# Editing a nanobody against NrdH-redoxin

The target, NrdH-redoxin from Planctomycetota, possibly one domain of the protein: MRPALQTTLEQPTGKTNPKTESRQRPMNVILYTRRGCHLCDEAYQTLLQHGLQPTLIDIDNQNGDDSDLKQKYDCCVPVVEIDGKIRFRGKVEPILLSRLLRA

The starting nanobody: EVQLVESGGGLVQAGGSLRLSCVASGIIIEDDAMAWYRQPPGNERDWVATIRGDNTLYADSVKGRFTVSRDNAKNTLYLQMNSLEPEDTATYYCWDATYGIWGQGTLVTVSS

A model of the two together, with the target as the first chain:
């Protein structure tokens, strides 16, 4: 009762085993966050608890390459991007995350 | 019928070690994200550790002391617990994050 390789994720990422690759391929997870954000902390913990270690990007960071992130996400952190696609905004619901991992 | 059954709990003195097992039946856990949680007496259930593929992640309170692992041939999840402290006293639960299934728990008591 496992999800097929190509369902929700469209393309495998990273190094893959073609036969049973859907078995735990590496996923590129980014969590857009800010200091003092309780929901962001909860999202981070939910991701860890599901075995996903996100790259954390603080949207208030003033480096020039990411200056528009505050404009883009100021109203909506946490935002979780998986393999280039936004999958969650606000709350990372554990049941929905489990469904994504099955896909 | 799908079940996760934990074992290996018991009474141990502080500084001691225990290895918990969680045997799965009715599902194959090889491709699942699998985790350990614990519930101290009178408290909420706390996350301990997760294994997904080759990736292992730990709560800060147990890093360096606990190791999660899996034996896919036996369809079994393990938690090796070293340097146990009285604060580790809890009922330990196995969780299949992919299917949202909990085991029934095994009690660990660490005496000073």
């Amino acid at each position: 009762m496992r999800p097929a390789l190509q369902t929700t994720l469209e393309q495998p990422t990273g190094k893959t085993n073609p036969k049973t690759e859907s078995r735990q391929r590496p996923m590129n997870v980014i969590l857009y966050t800010r200091r003092g954000c309780h929901l962001c902390d909860e999202a981070y913990q939910t991701l860890l608890q599901h075995g996903l270690q996100p790259t954390l990007i603080d949207i208030d960071n003033q480096n020039g390459d990411d200056s528009d992130l505050k404009q883009k996400y100021d109203c909506c952190v946490p935002v979780v991007e998986i393999d280039g696609k936004i999958r969650f905004r606000g709350k990372v619901e554990p049941i929905l995350l489990s469904r994504l991992l099955r896909a | 019928e799908v079940q996760l059954v934990e074992s290996g709990g018991g009474l141990v003195q502080a500084g001691g070690s225990l290895r918990l097992s969680c045997v799965a039946s009715g599902i194959i856990i090889e491709d699942d994200a699998m985790a350990w949680y614990r519930q101290p007496p009178g408290n909420e259930r706390d996350w301990v550790a997760t294994i997904r593929g080759d990736n292992t992640l730990y709560a800060d309170s147990v890093k360096g002391r606990f190791t999660v692992s899996r034996d896919n041939a036996k369809n079994t999840l393990y938690l090796q617990m070293n340097s146990l402290e009285p604060e580790d006293t809890a009922t330990y639960y196995c969780w299949d994050a992919t299917y949202g299934i909990w085991g029934q728990g095994t009690l660990v008591t660490v005496s000073s």

Numbering is sequential along each chain, without an antibody numbering scheme. All structures and binding effects here are computed, and none has been measured.

The site combines the target's loop around Arg23 and Gln24, a helix ending at Leu48, Gln49 and His50, the following loop from Gly51 to Gln53, and another helix bearing Ser98 and Arg102. The nanobody's CDR1 meets the first loop, its CDR2 and framework cover the Leu48 to Gln53 stretch, and its CDR3 reaches His50 and the second helix.

Each candidate edits the running best and replaces it only if it fares better.

## 1. D32S, L57N, T98L

With D32S, L57N and T98L, the modelled interface improves greatly. Leu57 of CDR2 lay against target Leu48, Gly51 and Gln53. Asn57 still touches Leu48 and adds hydrogen bonds to Gln53 and the backbone of Leu48 and Leu52, so its amide seems suited to this exposed main chain. Binder Ser32 only grazes target Gln24, as aspartate did, and Leu98 keeps threonine's packing and backbone hydrogen bond with target Arg102.

The pose shifts, bringing binder Ala33 against target His50 and Asn55 against Gln53, while Tyr99 eases away from Arg102. No edit can take sole credit, and all three enter the running best.

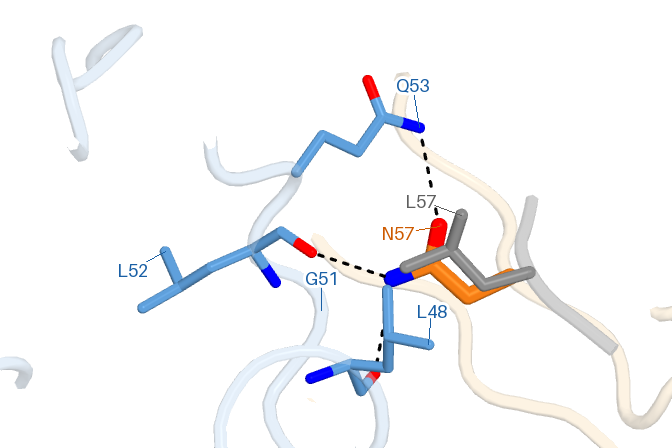
L57N beside target Leu48, Gly51, Leu52 and Gln53, with the old side chain gray, the new one orange and the target's residues blue. Each close-up shows one of several predicted models, with close polar atoms joined by dashes; the text follows the consensus of the predictions, so the two can differ.

## 2. T50Q

T50Q sends computed binding sharply down. Thr50 of CDR2 hydrogen-bonds to the backbone of target Gln49 and rests against Gln49 and His50. With glutamine, no reliable pose emerges. A short hydroxyl-bearing side chain probably fits this close approach, where a longer amide would overshoot.

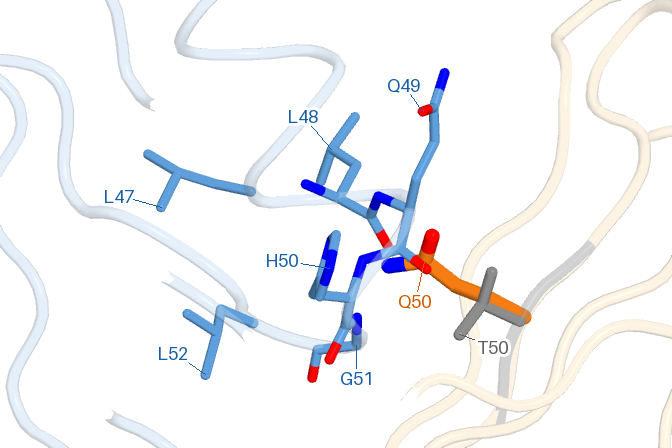
T50Q overlaid on the earlier pose, near target Leu47 to Leu52.

## 3. I28T, A33V, M34L

Predicted affinity is much lower with I28T, A33V and M34L. The nanobody docks differently: CDR1 position 33 leaves target His50 and, as valine, meets target Ile57. Binder positions 28 and 34 make no lasting contact before or after. The loop may have changed shape, but the edit responsible is unclear.

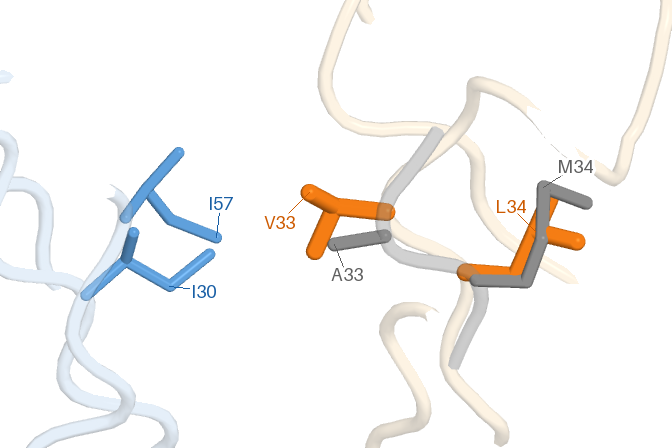
A33V and M34L near target Ile30 and Ile57, with the old binder overlaid on the new pose.

## 4. A35R, R52K, L98H

Combining A35R, R52K and L98H makes the modelled interface deteriorate severely, leaving the docking uncertain. Binder Ala35 just brushes target Gln49, and arginine may not fit there. Binder Arg52 hydrogen-bonds to target Gln24 and lies along Gly51 and Leu52; lysine keeps its charge but lacks the flat guanidinium group. Histidine at 98 also puts a polar ring where leucine met target Arg102.

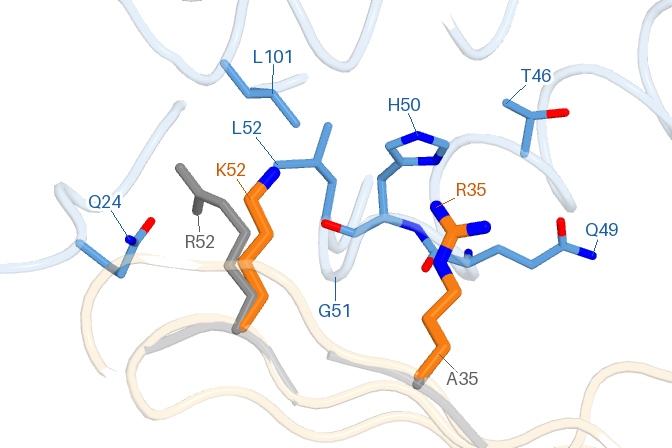
R52K and A35R overlaid on the earlier pose, near target Gln24, Gln49, His50 and Gly51.

## 5. Y99R

Computed binding goes far down with Y99R. Tyr99 of CDR3 makes only glancing contact with target Arg102, yet the variant has no dependable pose. The lost contact hardly explains this. Repulsion between the arginines, or a change in CDR3's shape, might.

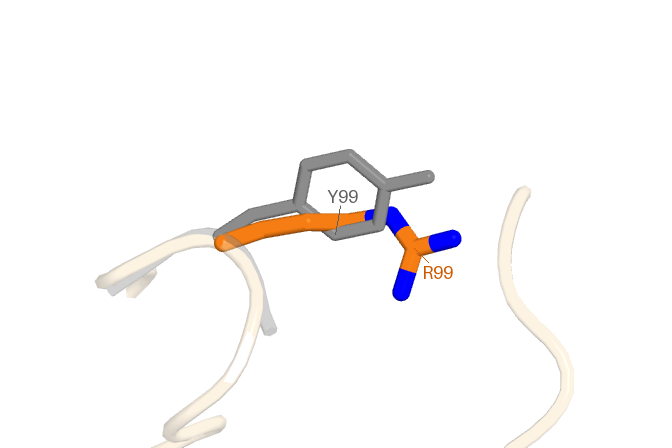
Y99R overlaid on the earlier pose, with no target residue close enough to draw.

## 6. M34L

M34L gives a higher predicted affinity. Neither side chain at this CDR1 position holds a contact with the target. Elsewhere, binder Arg52 gains a hydrogen bond to the backbone of target Arg25, Ala97 settles against His50 and Leu98 reaches Leu101, while Ala33 loosens from His50. Position 34 usually faces a nanobody's core, so leucine may adjust the loops from beneath. It joins the running best.

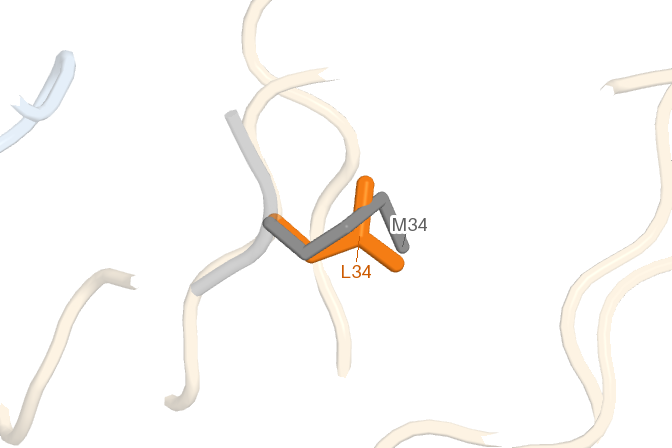
M34L with the old binder overlaid on the new pose and no target residue close enough to draw.

## 7. T56I, N57L, L98T

The modelled interface deteriorates markedly under T56I, N57L and L98T, the last two restoring starting residues. Binder Leu57 touches target Leu9, Leu48, Gly51 and Gln53 but cannot supply asparagine's hydrogen bonds. Thr98 keeps target Arg102 and loses Leu101. Ile56 gives up threonine's backbone hydrogen bond to target Gln53 and merely skims Thr8 and Pro12. Binder Asn55 also leaves Gln53, so nonpolar contact seems a poor exchange for CDR2's polar network.

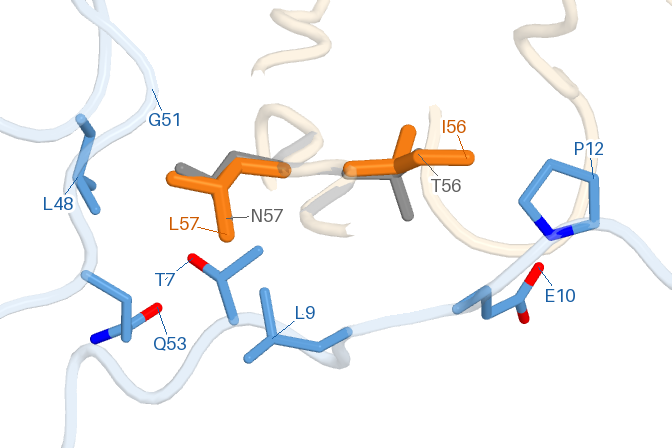
N57L and T56I near target Leu9, Pro12, Leu48 and Gln53, with the old binder overlaid on the new pose.

## 8. I28T

I28T alone leaves predicted affinity far lower. Ile28 of CDR1 has no persistent contact with the target, yet threonine yields no trustworthy pose. Contacts offer no explanation, though the hydrophobic side chain may support the loop. This edit may also account for candidate 3.

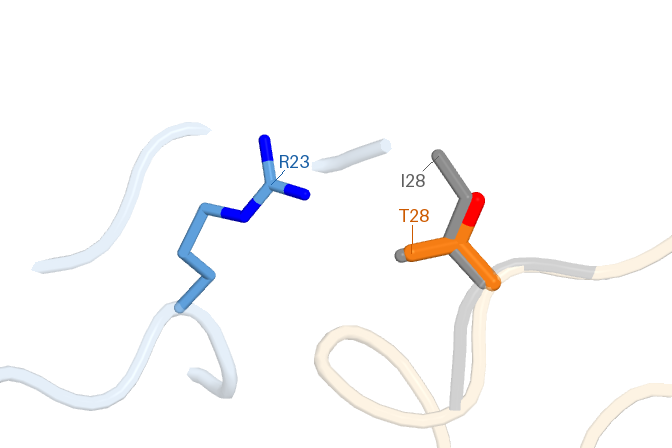
I28T overlaid on the earlier pose, near target Arg23.

## 9. D31E, S32T, R52K

Together, D31E, S32T and R52K drive computed binding steeply down, and the model cannot place the nanobody with confidence. Binder Asp31 sits against target Arg23 and hydrogen-bonds to Gln24 through the backbone, while Ser32 skims Gln24 and Arg52 bonds to Gln24 and Arg25. Each edit is conservative, but all change side-chain shape beside the same target loop, which may demand precise geometry.

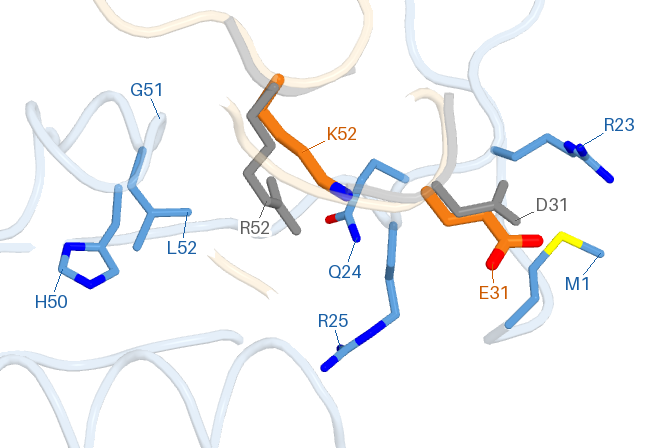
R52K and D31E overlaid on the earlier pose, near target Arg23, Gln24 and Arg25.

## 10. S32A, N55H, L98G

For S32A, N55H and L98G, predicted affinity is lower. Binder His55 still touches target Gln53 but lacks asparagine's hydrogen bond to the Gly51 backbone. Without a side chain, Gly98 loses leucine's hold on target Leu101 and Arg102, only brushing Ser98 and Arg102. Ala32 loses its faint contact with target Gln24, and binder Arg52 its bond to Arg25. These losses may add up.

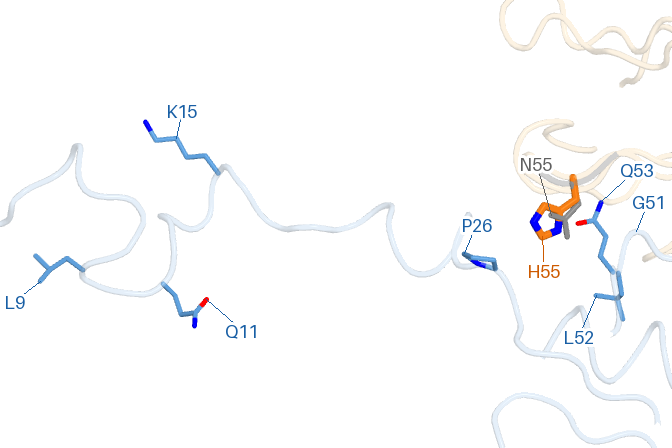
N55H near target Gly51, Leu52 and Gln53.

## 11. T56I, N57H, L98T

T56I, N57H and L98T cause a large deterioration of the modelled interface. Only binder position 57 differs from candidate 7, and now no convincing pose remains. Histidine can form hydrogen bonds, but its ring may not reproduce asparagine's fit to the backbone of target Leu48 and Leu52.

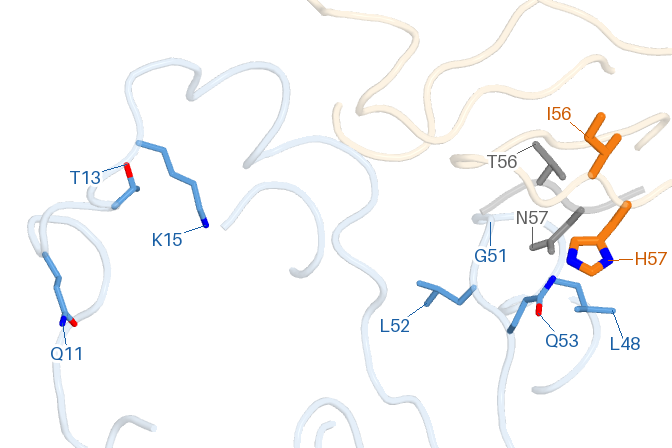
N57H and T56I near target Leu48, Gly51, Leu52 and Gln53.

## 12. L98W

Under L98W, computed binding goes down heavily. Leu98 of CDR3 nestles against target Leu101 and Arg102, whereas the tryptophan variant finds no secure placement. Both side chains are hydrophobic, so the larger, rigid indole is probably too bulky beside this helix.

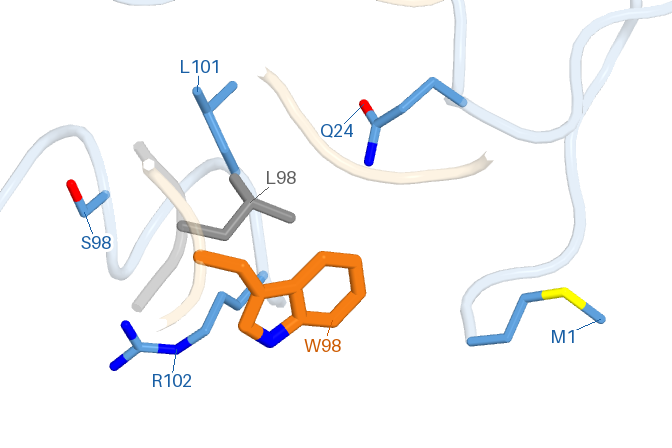
L98W overlaid on the earlier pose, near target Ser98, Leu101 and Arg102.

## 13. S32G, R52K, T56S

Predicted affinity is much lower after S32G, R52K and T56S, and the pose is unresolved. Binder Ser32 had little contact with target Gln24, and Thr56 bonded to target Gln53 through the backbone, which serine could in principle preserve. Suspicion falls on losing Arg52, which links target Gln24 and Arg25 to Gly51 and Leu52. Every R52K candidate so far has fared badly, though always with other edits.

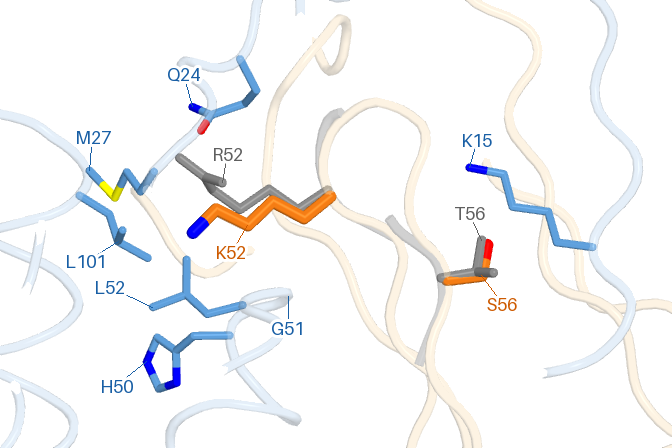
R52K and T56S overlaid on the earlier pose, near target Gln24, His50, Gly51 and Leu52.

## 14. D31I, G53L, N57M

With D31I, G53L and N57M, the modelled interface deteriorates badly. No clear docking survives these hydrophobic replacements. Binder Ile31 removes an acid beside target Arg23, Leu53 adds bulk where glycine grazed target Gln24, and Met57 lacks the amide that bonded to target Leu48, Leu52 and Gln53. Any of them could upset this polar surface.

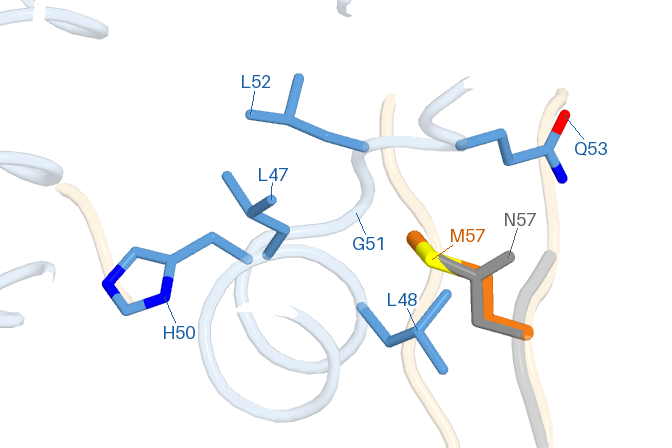
N57M overlaid on the earlier pose, near target Leu48, Gly51, Leu52 and Gln53.

## 15. E30D, A33P, Y99R

E30D, A33P and Y99R bring computed binding a long way down, without a credible pose. In the running best, Glu30 lies against target Arg23, Ala33 skims His50 and Tyr99 rests on Arg102. Aspartate shortens the reach and proline constrains CDR1, but Y99R was already damaging alone and may suffice here.

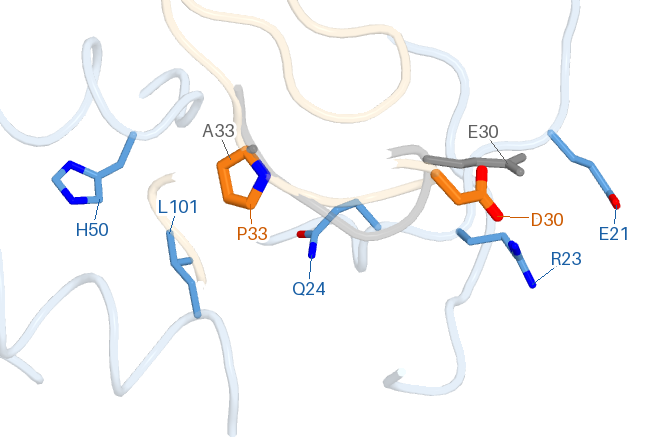
E30D and A33P overlaid on the earlier pose, near target Arg23, Gln24 and His50.

## 16. A33V

A33V leaves predicted affinity essentially unchanged. Binder Ala33 only brushed target His50, while valine presses against His50 and Gln24 in a shifted pose. The extra contact brings no evident gain, so alanine stays. This design differs from candidate 3 only in keeping Ile28, which points to I28T as the cause of that loss.

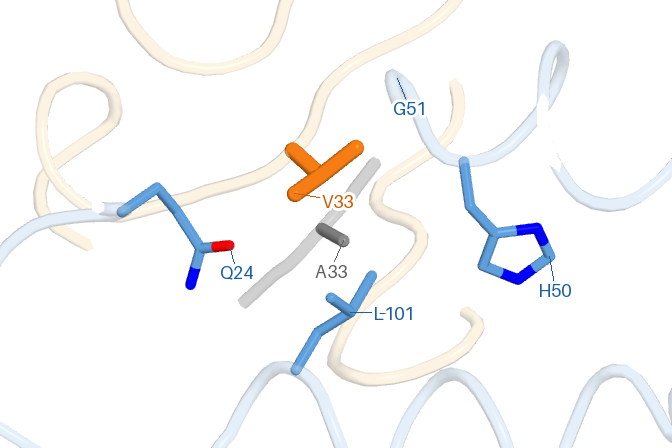
A33V near target Gln24, His50, Gly51 and Leu101.

## 17. R52H, N55Y, N57S

The modelled interface deteriorates drastically with R52H, N55Y and N57S, and no well-defined complex forms. These CDR2 positions supplied hydrogen bonds to the backbone of target Arg25, Leu48, Gly51 and Leu52. Histidine and serine are shorter than the residues they replace and tyrosine is much larger, so the hydrogen-bonding groups probably no longer line up.

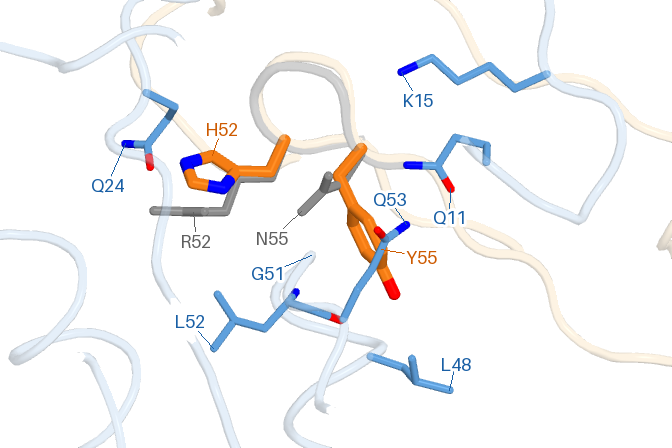
R52H and N55Y overlaid on the earlier pose, near target Gln24, Gly51, Leu52 and Gln53.

## 18. T56I

Computed binding holds about level with T56I. The pose shifts, and binder Thr56's backbone hydrogen bond to target Gln53 gives way to a light touch from isoleucine. Threonine stays, although its bond seems dispensable. The losses in candidates 7 and 11 therefore more likely involve binder positions 57 and 98.

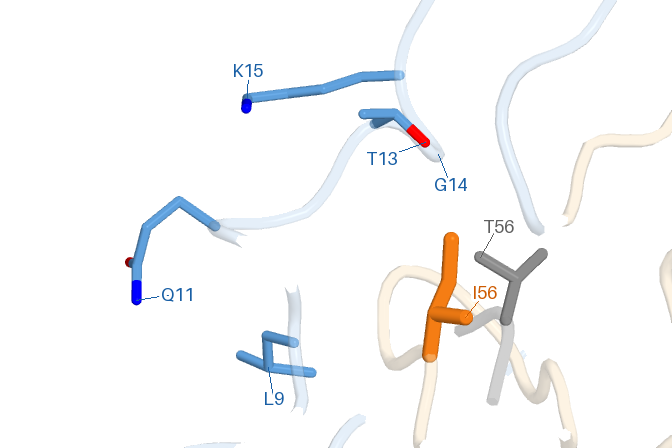
T56I near target Leu9, Gln11, Thr13, Gly14 and Lys15.

## The best design

Candidate 6 is the best overall, carrying D32S, M34L, L57N and T98L. Its modelled interface is confidently placed, and its predicted affinity is far higher than the starting nanobody's.

Its sequence: EVQLVESGGGLVQAGGSLRLSCVASGIIIEDSALAWYRQPPGNERDWVATIRGDNTNYADSVKGRFTVSRDNAKNTLYLQMNSLEPEDTATYYCWDALYGIWGQGTLVTVSS

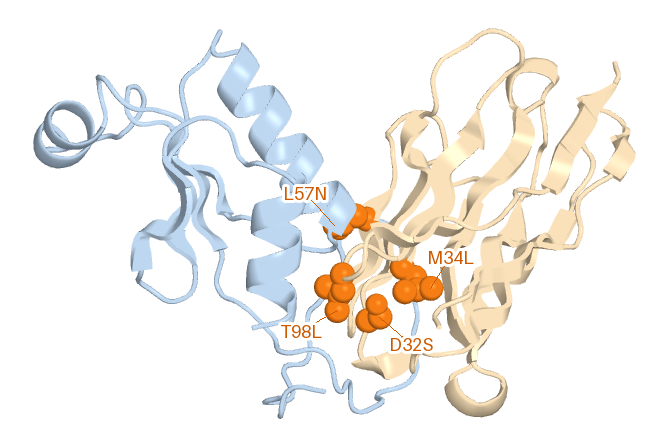
The whole final complex, with the target pale blue, the binder pale orange and the side chains that differ from the start as orange spheres.

## What this target wants

The predictions favor a polar CDR2 matched to the target's exposed backbone: short Thr50 at Gln49, Asn55 at Gly51, Asn57 at Leu48 and Leu52, and Arg52 reaching to Gln24 and Arg25. Of these, only Thr50 is tested alone.

They also favor a medium-sized aliphatic residue, binder Leu98, against target Leu101 and Arg102, with aromatic Tyr99 alongside. Acidic Glu30 and Asp31 of CDR1 meet target Arg23. Binder Tyr37, Trp47 and Trp95 cover target Leu48 to His50 but are never varied, so their importance is untested.

Away from the contacts, the predictions prefer binder Ile28 and Leu34, while Val33 and Ile56 are each tolerated without gain. They argue against threonine at binder position 28, glutamine at 50, tryptophan at 98 and arginine at 99 and, less directly, against replacing Arg52 or Asn57.